The starting design is a 122-residue nanobody set against a helical face of its target, the archaeal UPF0147 protein MMALV_00410.

Target: MADKIKQIADAMDMLAEDTSVPRNIRKGATDAKARLLDTKDAMDVRCAGAINILDDLANDPNIPLQARTLIWQIISQLETVAKGN

Starting design: EVQVVESGGGLVQPGGSLRLSCAASGFSSSTTILPMGWYRQAPGNQHERVAIIFLAGFTKYPDSVKGRFTISRDNAKNTGYLQMNSLKSEDTAVYYCATHAIDSSGNPYEYWGQGTQVTVSS

Predicted complex (target, then binder):
Amino acid sequence: MADKIKQIADAMDMLAEDTSVPRNIRKGATDAKARLLDTKDAMDVRCAGAINILDDLANDPNIPLQARTLIWQIISQLETVAKGN
Amino acid sequence: EVQVVESGGGLVQPGGSLRLSCAASGFSSSTTILPMGWYRQAPGNQHERVAIIFLAGFTKYPDSVKGRFTISRDNAKNTGYLQMNSLKSEDTAVYYCATHAIDSSGNPYEYWGQGTQVTVSS
């Protein structure tokens, strides 16, 4: 089975590579992925950090609805990982 | 028809409490409501998010209401709640519930209620 973290990171890549999304949102997705994959911290800390970055992006007034909804799907997955650890 | 309806607003004295409800109805069984959020707008101001609860129950609040407001949700009923305690005159605003959902085909939806007035006045 695919690693749940890998699945979440792939979803962040989809957002980061979507040229219909403003550049600052795409950069934010890359930053959230980097935070999630920073193995220096515990998983719950990594997930909380990624959620905070993504929530800030979702509140950007220029974000398209499709991108915002993807962000909240990603957050829901991060919540599940944080709870399971 | 999908509807999002707020209730529980009203007039209250400073230090009082109100509990707002957000009833989301008309969704198909294949639709998932992701976050539910409460926003407020006072005259002359922009919308301010005062609480959000994500699908699995994580919550966030701005410093202006942290410790006084509590958001919760009942996913079985597609209903969200905002408990507002220790109310101040600065909390006077129209309060809106917003939901973001996705159906089984991946189509996104955003729904806002009509707003409920909260007035905190001595």

Numbering is sequential along each chain, not by an antibody scheme. All structures and binding changes are computed predictions, not measurements.

The binder's Leu34, Pro35, Phe54 and His100 gather around target Trp72. Its CDR2 backbone hydrogen-bonds to target Glu79 and Lys83, while CDR3 rests on target Leu65, Thr69 and Gln73. Salt bridges join binder Arg49 and Lys60 to target Asp55, and binder Glu110 to target Arg68.

## Mutant 1

If we introduce A56K, F58I and P108F, should we expect the binder to improve? No, expect a decline.

The pose shifts. Binder Lys56 pairs with target Asp44, giving up backbone hydrogen bonds to Glu79 and Lys83. Binder Ile58 only grazes target Ala48, and binder Phe108 lies against target Trp72 and Gln73. Losing much of the hold on Glu79 probably outweighs the new salt bridge.

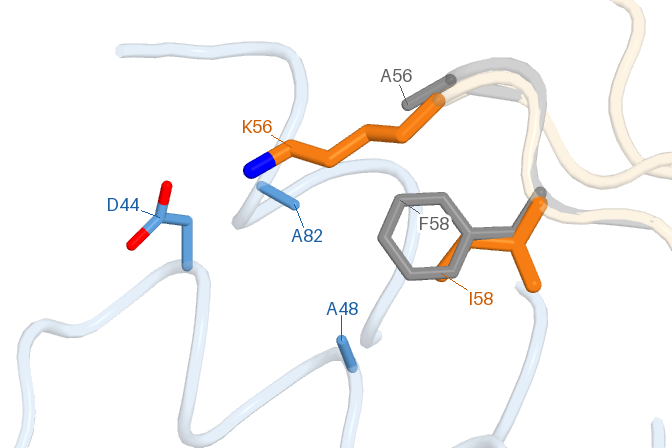
A56K and F58I near target Asp44, Ala48 and Ala82, with the old binder laid onto the new pose (old side chains gray, new orange, target blue). Dashes in these pictures mark polar contacts in a single prediction; the discussion ignores those that don't recur across predictions.

## Mutant 2

Does F58W give the target a stronger partner than the starting design? No, an equivalent one is predicted.

The larger ring keeps its contacts with target Ile51 and Glu79 and exchanges Ala82 for Ala48. Binder Arg49 loses its hydrogen bond to target Asn59. The starting design stays.

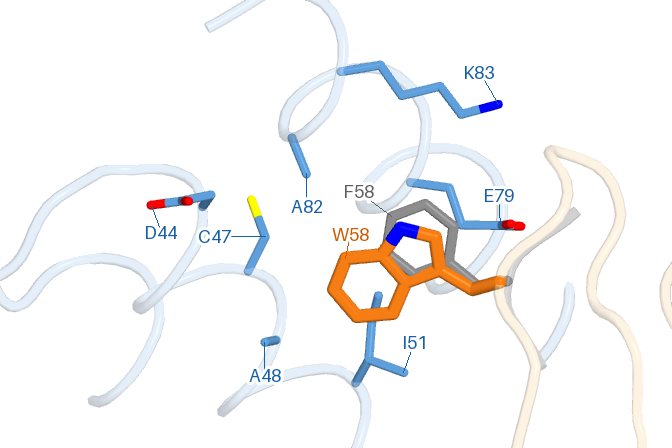
F58W among target Ala48, Ile51, Glu79 and Ala82.

## Mutant 3

Is the binder worse after F58I, K60R and H100R? No, it is predicted to bind about the same.

Binder Arg60 reaches target Asn52 and Asp56 as well as Asp55. Binder Ile58 meets target Ala48 and Ile51 but leaves Glu79. Binder Arg100 stays on target Trp72, although CDR1 slips off that ring as the pose shifts. Gains and losses may cancel, and nothing is kept.

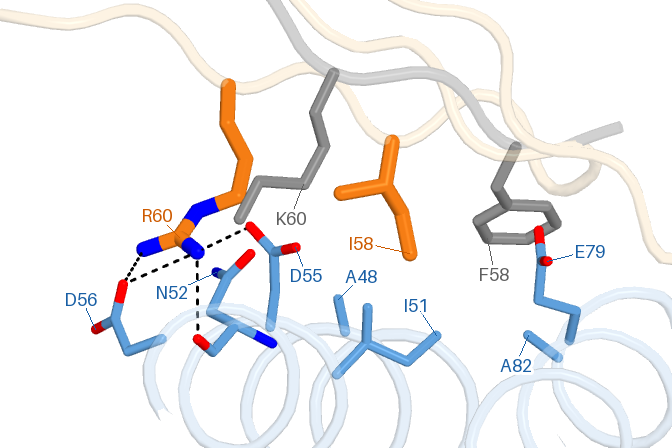
K60R and F58I near target Ile51, Asn52, Asp55 and Asp56.

## Mutant 4

Is the mutant with F54A and P108G better, worse or the same as the starting design? Better, by prediction.

Both smaller residues only brush the target, while binder Phe58 gains contact with target Asn52 and Asp55. Removing bulk may let neighboring residues settle, though neither mutation is tested alone. Both carry forward.

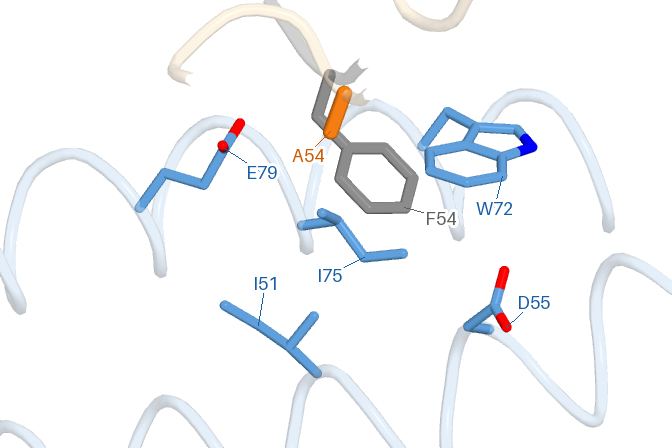
F54A facing target Asp55, Trp72, Ile75 and Glu79.

## Mutant 5

If we add K60W and G108N, should we expect an improvement? No, expect a large decline.

Binder Lys60 bridges target Asp55 and Asp56 in the best design so far, which uncharged tryptophan cannot do. That is a plausible cause, but the mutant cannot be placed reliably, so its contacts are unknown.

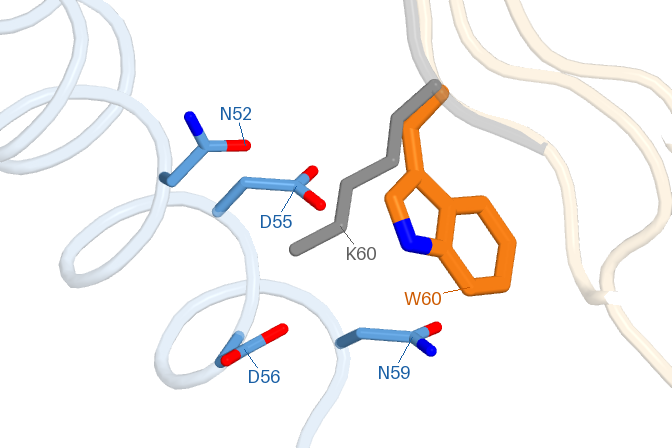
K60W laid onto the earlier design's pose, near target Asp55 and Asp56.

## Mutant 6

Does H100Y make a stronger partner than the best design so far? No, a weaker one is predicted.

Binder His100 lies against target Arg68, Thr69 and Trp72 and hydrogen-bonds to Thr69. Tyrosine engages only Arg68, through packing and a hydrogen bond, suggesting that the longer ring fits this spot less well.

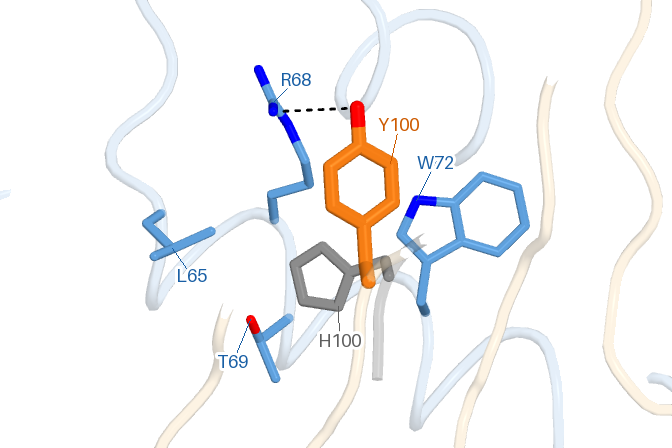
H100Y beside target Arg68, Thr69 and Trp72.

## Mutant 7

Does I52V leave the binder worse off? No, predicted binding is about the same.

Valine is one carbon smaller than binder Ile52 but still reaches target Trp72, so that carbon seems dispensable. Binder Gly108 gains a backbone hydrogen bond to target Gln66. The mutation is not kept.

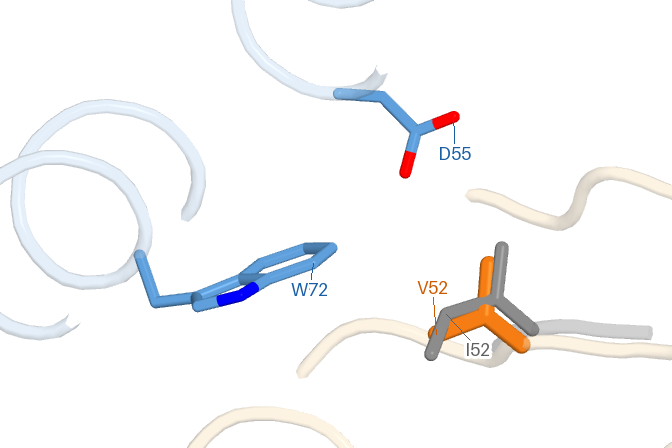
I52V near target Asp55 and Trp72.

## Mutant 8

Do A56L, F58R and K60R make binding better, worse or the same? Far worse, as modelled.

Binder Arg58 forms a salt bridge with target Glu79, and binder Arg60 retains those to target Asp55 and Asp56. However, binder positions 56, 57 and 58 all lose their backbone hydrogen bonds to Glu79. An added charge pair appears a poor substitute for a loop cradling the carboxylate.

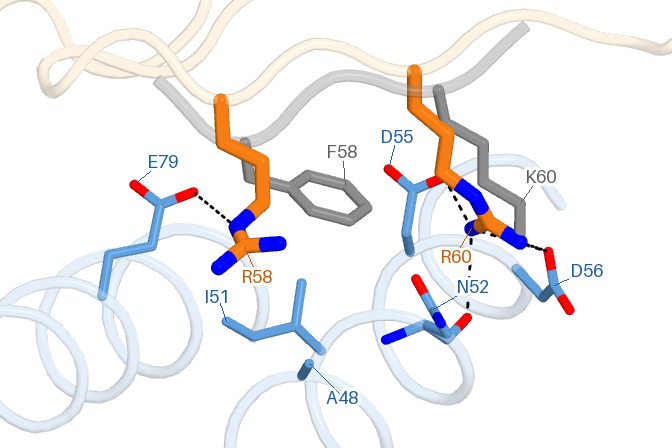
F58R and K60R near target Ile51, Asp55, Asp56 and Glu79.

## Mutant 9

Should we expect P35V, K60E and G106D to improve the binder? No, expect a steep decline.

No reliable pose emerges to explain it. K60E puts a negative charge where lysine pairs with target Asp55 and Asp56, so repulsion is a reasonable guess. The other mutations, at sites near target Trp72 and Thr69, could also contribute.

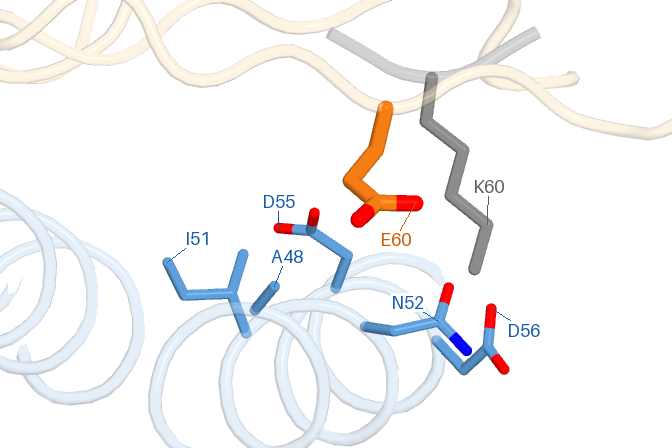
K60E with target Asn52, Asp55 and Asp56.

## Mutant 10

With F54A and P108G in place, does F58W give the target a stronger partner? Yes, a stronger one is predicted.

Binder Trp58 keeps the backbone hydrogen bond to target Glu79, and its broad ring spans target Ile51, Asp55, Trp72 and Glu79. Binder Leu55 also gains contact with target Ser76. In mutant 2 the same mutation is neutral and does not reach Trp72, so the indole may be using room vacated by binder Phe54. F58W carries forward.

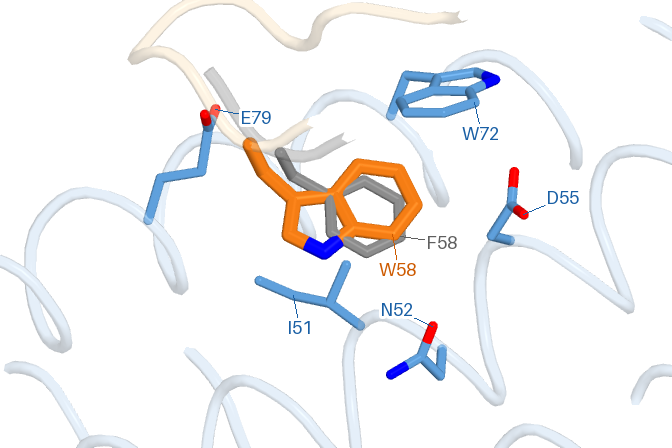
F58W among target Ile51, Asp55, Trp72 and Glu79.

## Mutant 11

Is the binder worse after T31V, P35A and I102V? No, it is predicted to bind better.

Binder Val31, like the threonine before it, makes no lasting contact. Binder Ala35 stays on target Trp72, and binder Val102 keeps target Thr69 but releases Gln73. Binder Leu34 picks up Gln73, and binder His100 packs against Trp72. The loops may seat more closely, but the contacts single out no one mutation. All three carry forward.

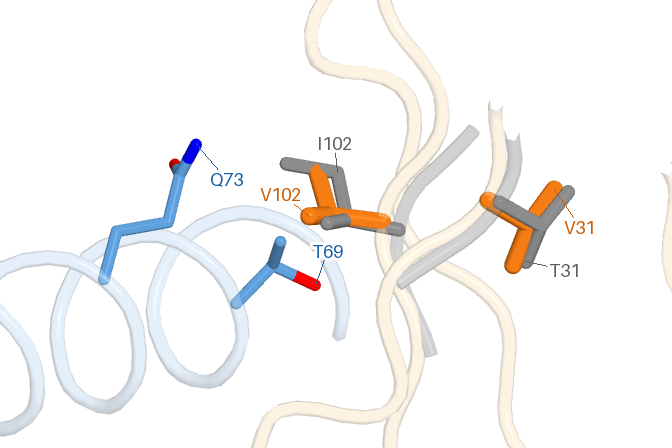
I102V and T31V with target Thr69 and Gln73.

## Mutant 12

Is the mutant with W58I and G108F better, worse or the same as the best design so far? Far worse, by prediction.

Binder Ile58 holds only target Glu79, abandoning Ile51, Asp55 and Trp72, and binder Lys60 loses its salt bridge to Asp55. Binder Phe108 trades a backbone hydrogen bond to target Gln66 for packing along Gln66, Thr69, Leu70 and Gln73. Either mutation could be costly.

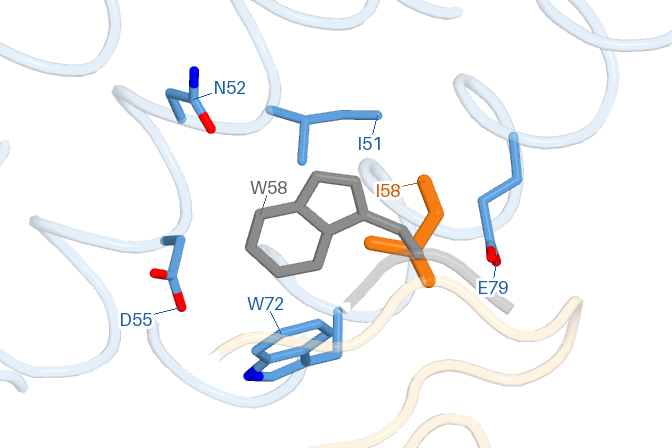
W58I among target Ile51, Asp55, Trp72 and Glu79.

## Mutant 13

If we introduce A54Y and G108F, should binding improve? No, a large decline is expected.

Binder Tyr54 packs widely and hydrogen-bonds to target Asp55, while binder Phe108 leaves target Gln66 for Trp72. The pose shifts, taking binder Leu34 off target Trp72 and Gln73. The two rings seem to win their contacts by displacing the rest of the binder.

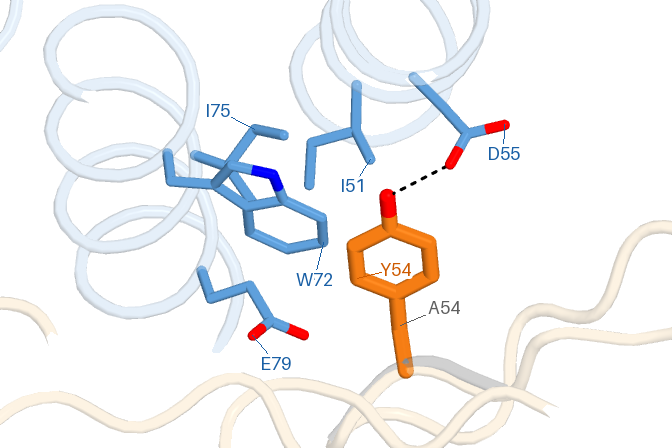
A54Y near target Asp55, Trp72 and Glu79, with the old binder laid onto the new pose.

## Mutant 14

Do L34Y, H100Y and A101H give the target a stronger partner? No, a weaker one is predicted.

Binder Tyr34 adds target Ser76, binder Tyr100 adds target Arg68, and binder His101 merely skims target Thr69, as alanine does. These contacts do not explain the decline, though H100Y also fares worse alone in mutant 6.

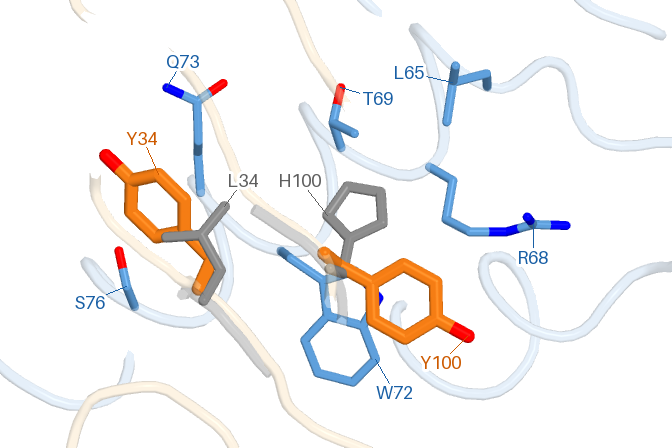
L34Y and H100Y near target Arg68, Trp72, Gln73 and Ser76.

## Mutant 15

Is the binder worse after G108Y? Yes, it is predicted to bind worse.

Tyrosine rests on target Thr69 and Trp72 but forfeits glycine's backbone hydrogen bond to Gln66. The pose shifts, and binder Ala54 leaves target Trp72. This single mutation suggests that a ring here disturbs how the binder sits.

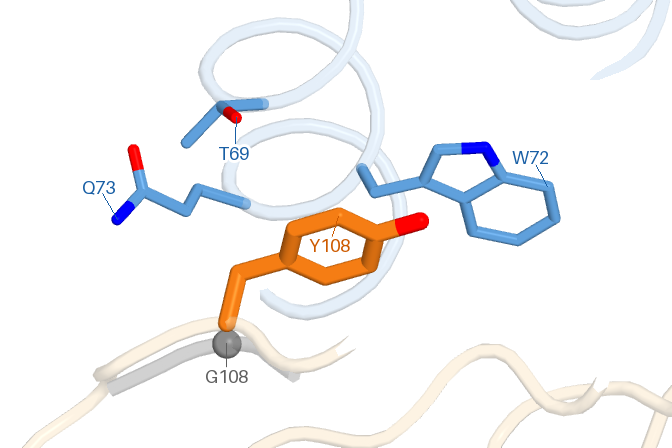
G108Y near target Thr69, Trp72 and Gln73, with the old binder laid onto the new pose.

## Mutant 16

With A35N, K60R and H100N, is binding better, worse or the same? About the same, as computed.

Binder Arg60 preserves the salt bridges to target Asp55 and Asp56 and hydrogen-bonds to the backbone of Asn52. Binder Asn35 still meets target Trp72, which binder Asn100 only grazes. Retaining the positive charge may explain the tolerance. None is kept.

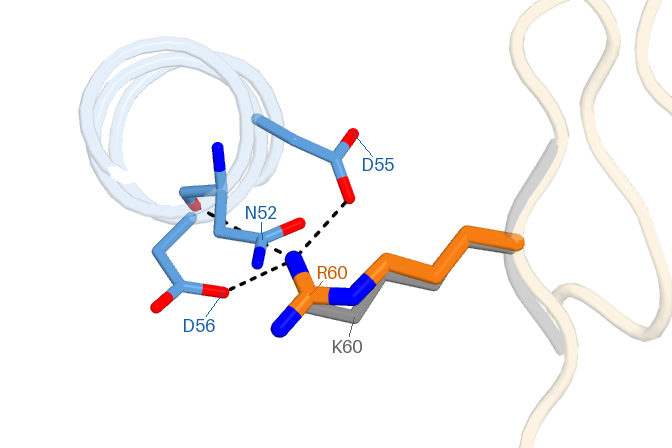
K60R beside target Asn52, Asp55 and Asp56.

## Mutant 17

Should we expect W58L to improve the binder? No, expect a decline.

Leucine keeps target Ile51 and Glu79 but not Asp55 or Trp72. Binder Leu55 loses its hold on target Ser76 and Glu79, and binder Lys60 its salt bridge to target Asp55. Hydrophobicity without the indole's breadth appears insufficient.

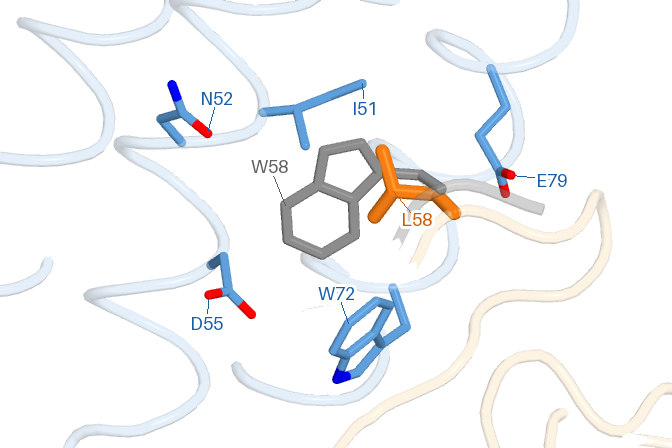
W58L among target Ile51, Asp55, Trp72 and Glu79.

## Mutant 18

Do A35F and W58M make a stronger partner than the best design so far? No, a much weaker one is predicted.

Binder Met58, like leucine, misses target Asp55 and Trp72. Binder Phe35 reaches target Trp72 and Ile75, while binder Ala54 and Leu55 lose their contacts. Crowding by the new ring may compound the loss of tryptophan.

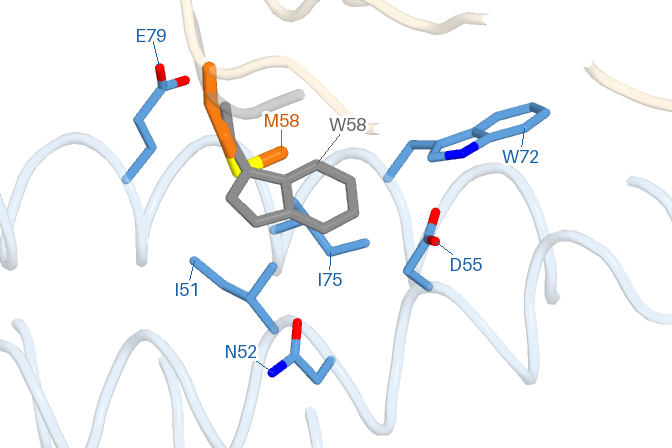
W58M among target Ile51, Asp55, Trp72 and Glu79.

## What this target wants

The best design overall is mutant 11, which carries T31V, P35A, F54A, F58W, I102V and P108G. It is predicted to bind far better than the start, with a confidently modelled interface.

Final design: EVQVVESGGGLVQPGGSLRLSCAASGFSSSVTILAMGWYRQAPGNQHERVAIIALAGWTKYPDSVKGRFTISRDNAKNTGYLQMNSLKSEDTAVYYCATHAVDSSGNGYEYWGQGTQVTVSS

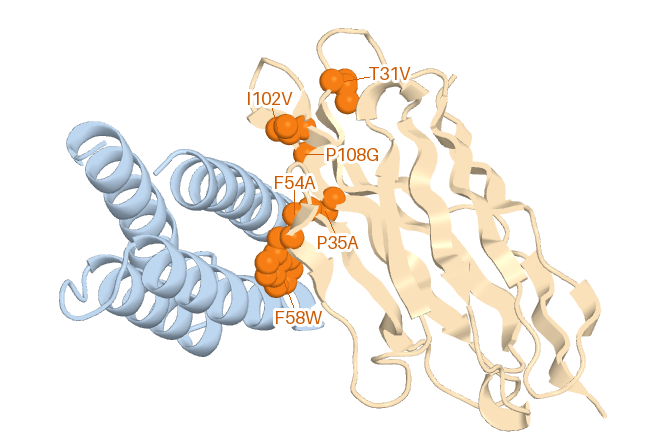
The whole final complex, with the target pale blue, the binder pale orange and side chains that differ from the start as orange spheres.

The predictions favor a broad aromatic at binder position 58, where tryptophan spans target Ile51, Asp55, Trp72 and Glu79, apparently given room by alanine at binder position 54. They also favor a CDR2 backbone that hydrogen-bonds to target Glu79 and Lys83, and lysine or arginine at binder position 60 facing target Asp55 and Asp56.

Around target Trp72 they favor the binder's modestly sized Leu34, Ala35, Ile52 (or valine) and His100, with binder Gly108 lying by target Gln66. Binder Arg49 and Glu110 keep their salt bridges but are never varied.

Designs fare worse in prediction when they shrink binder Trp58, lose the positive charge at position 60, or put large rings at 35, 54, 100 or 108, although the evidence at 35, 54 and 60 comes only from combined mutations. Extra contacts from a bulky side chain seem to be worth little if they unseat the rest of the interface.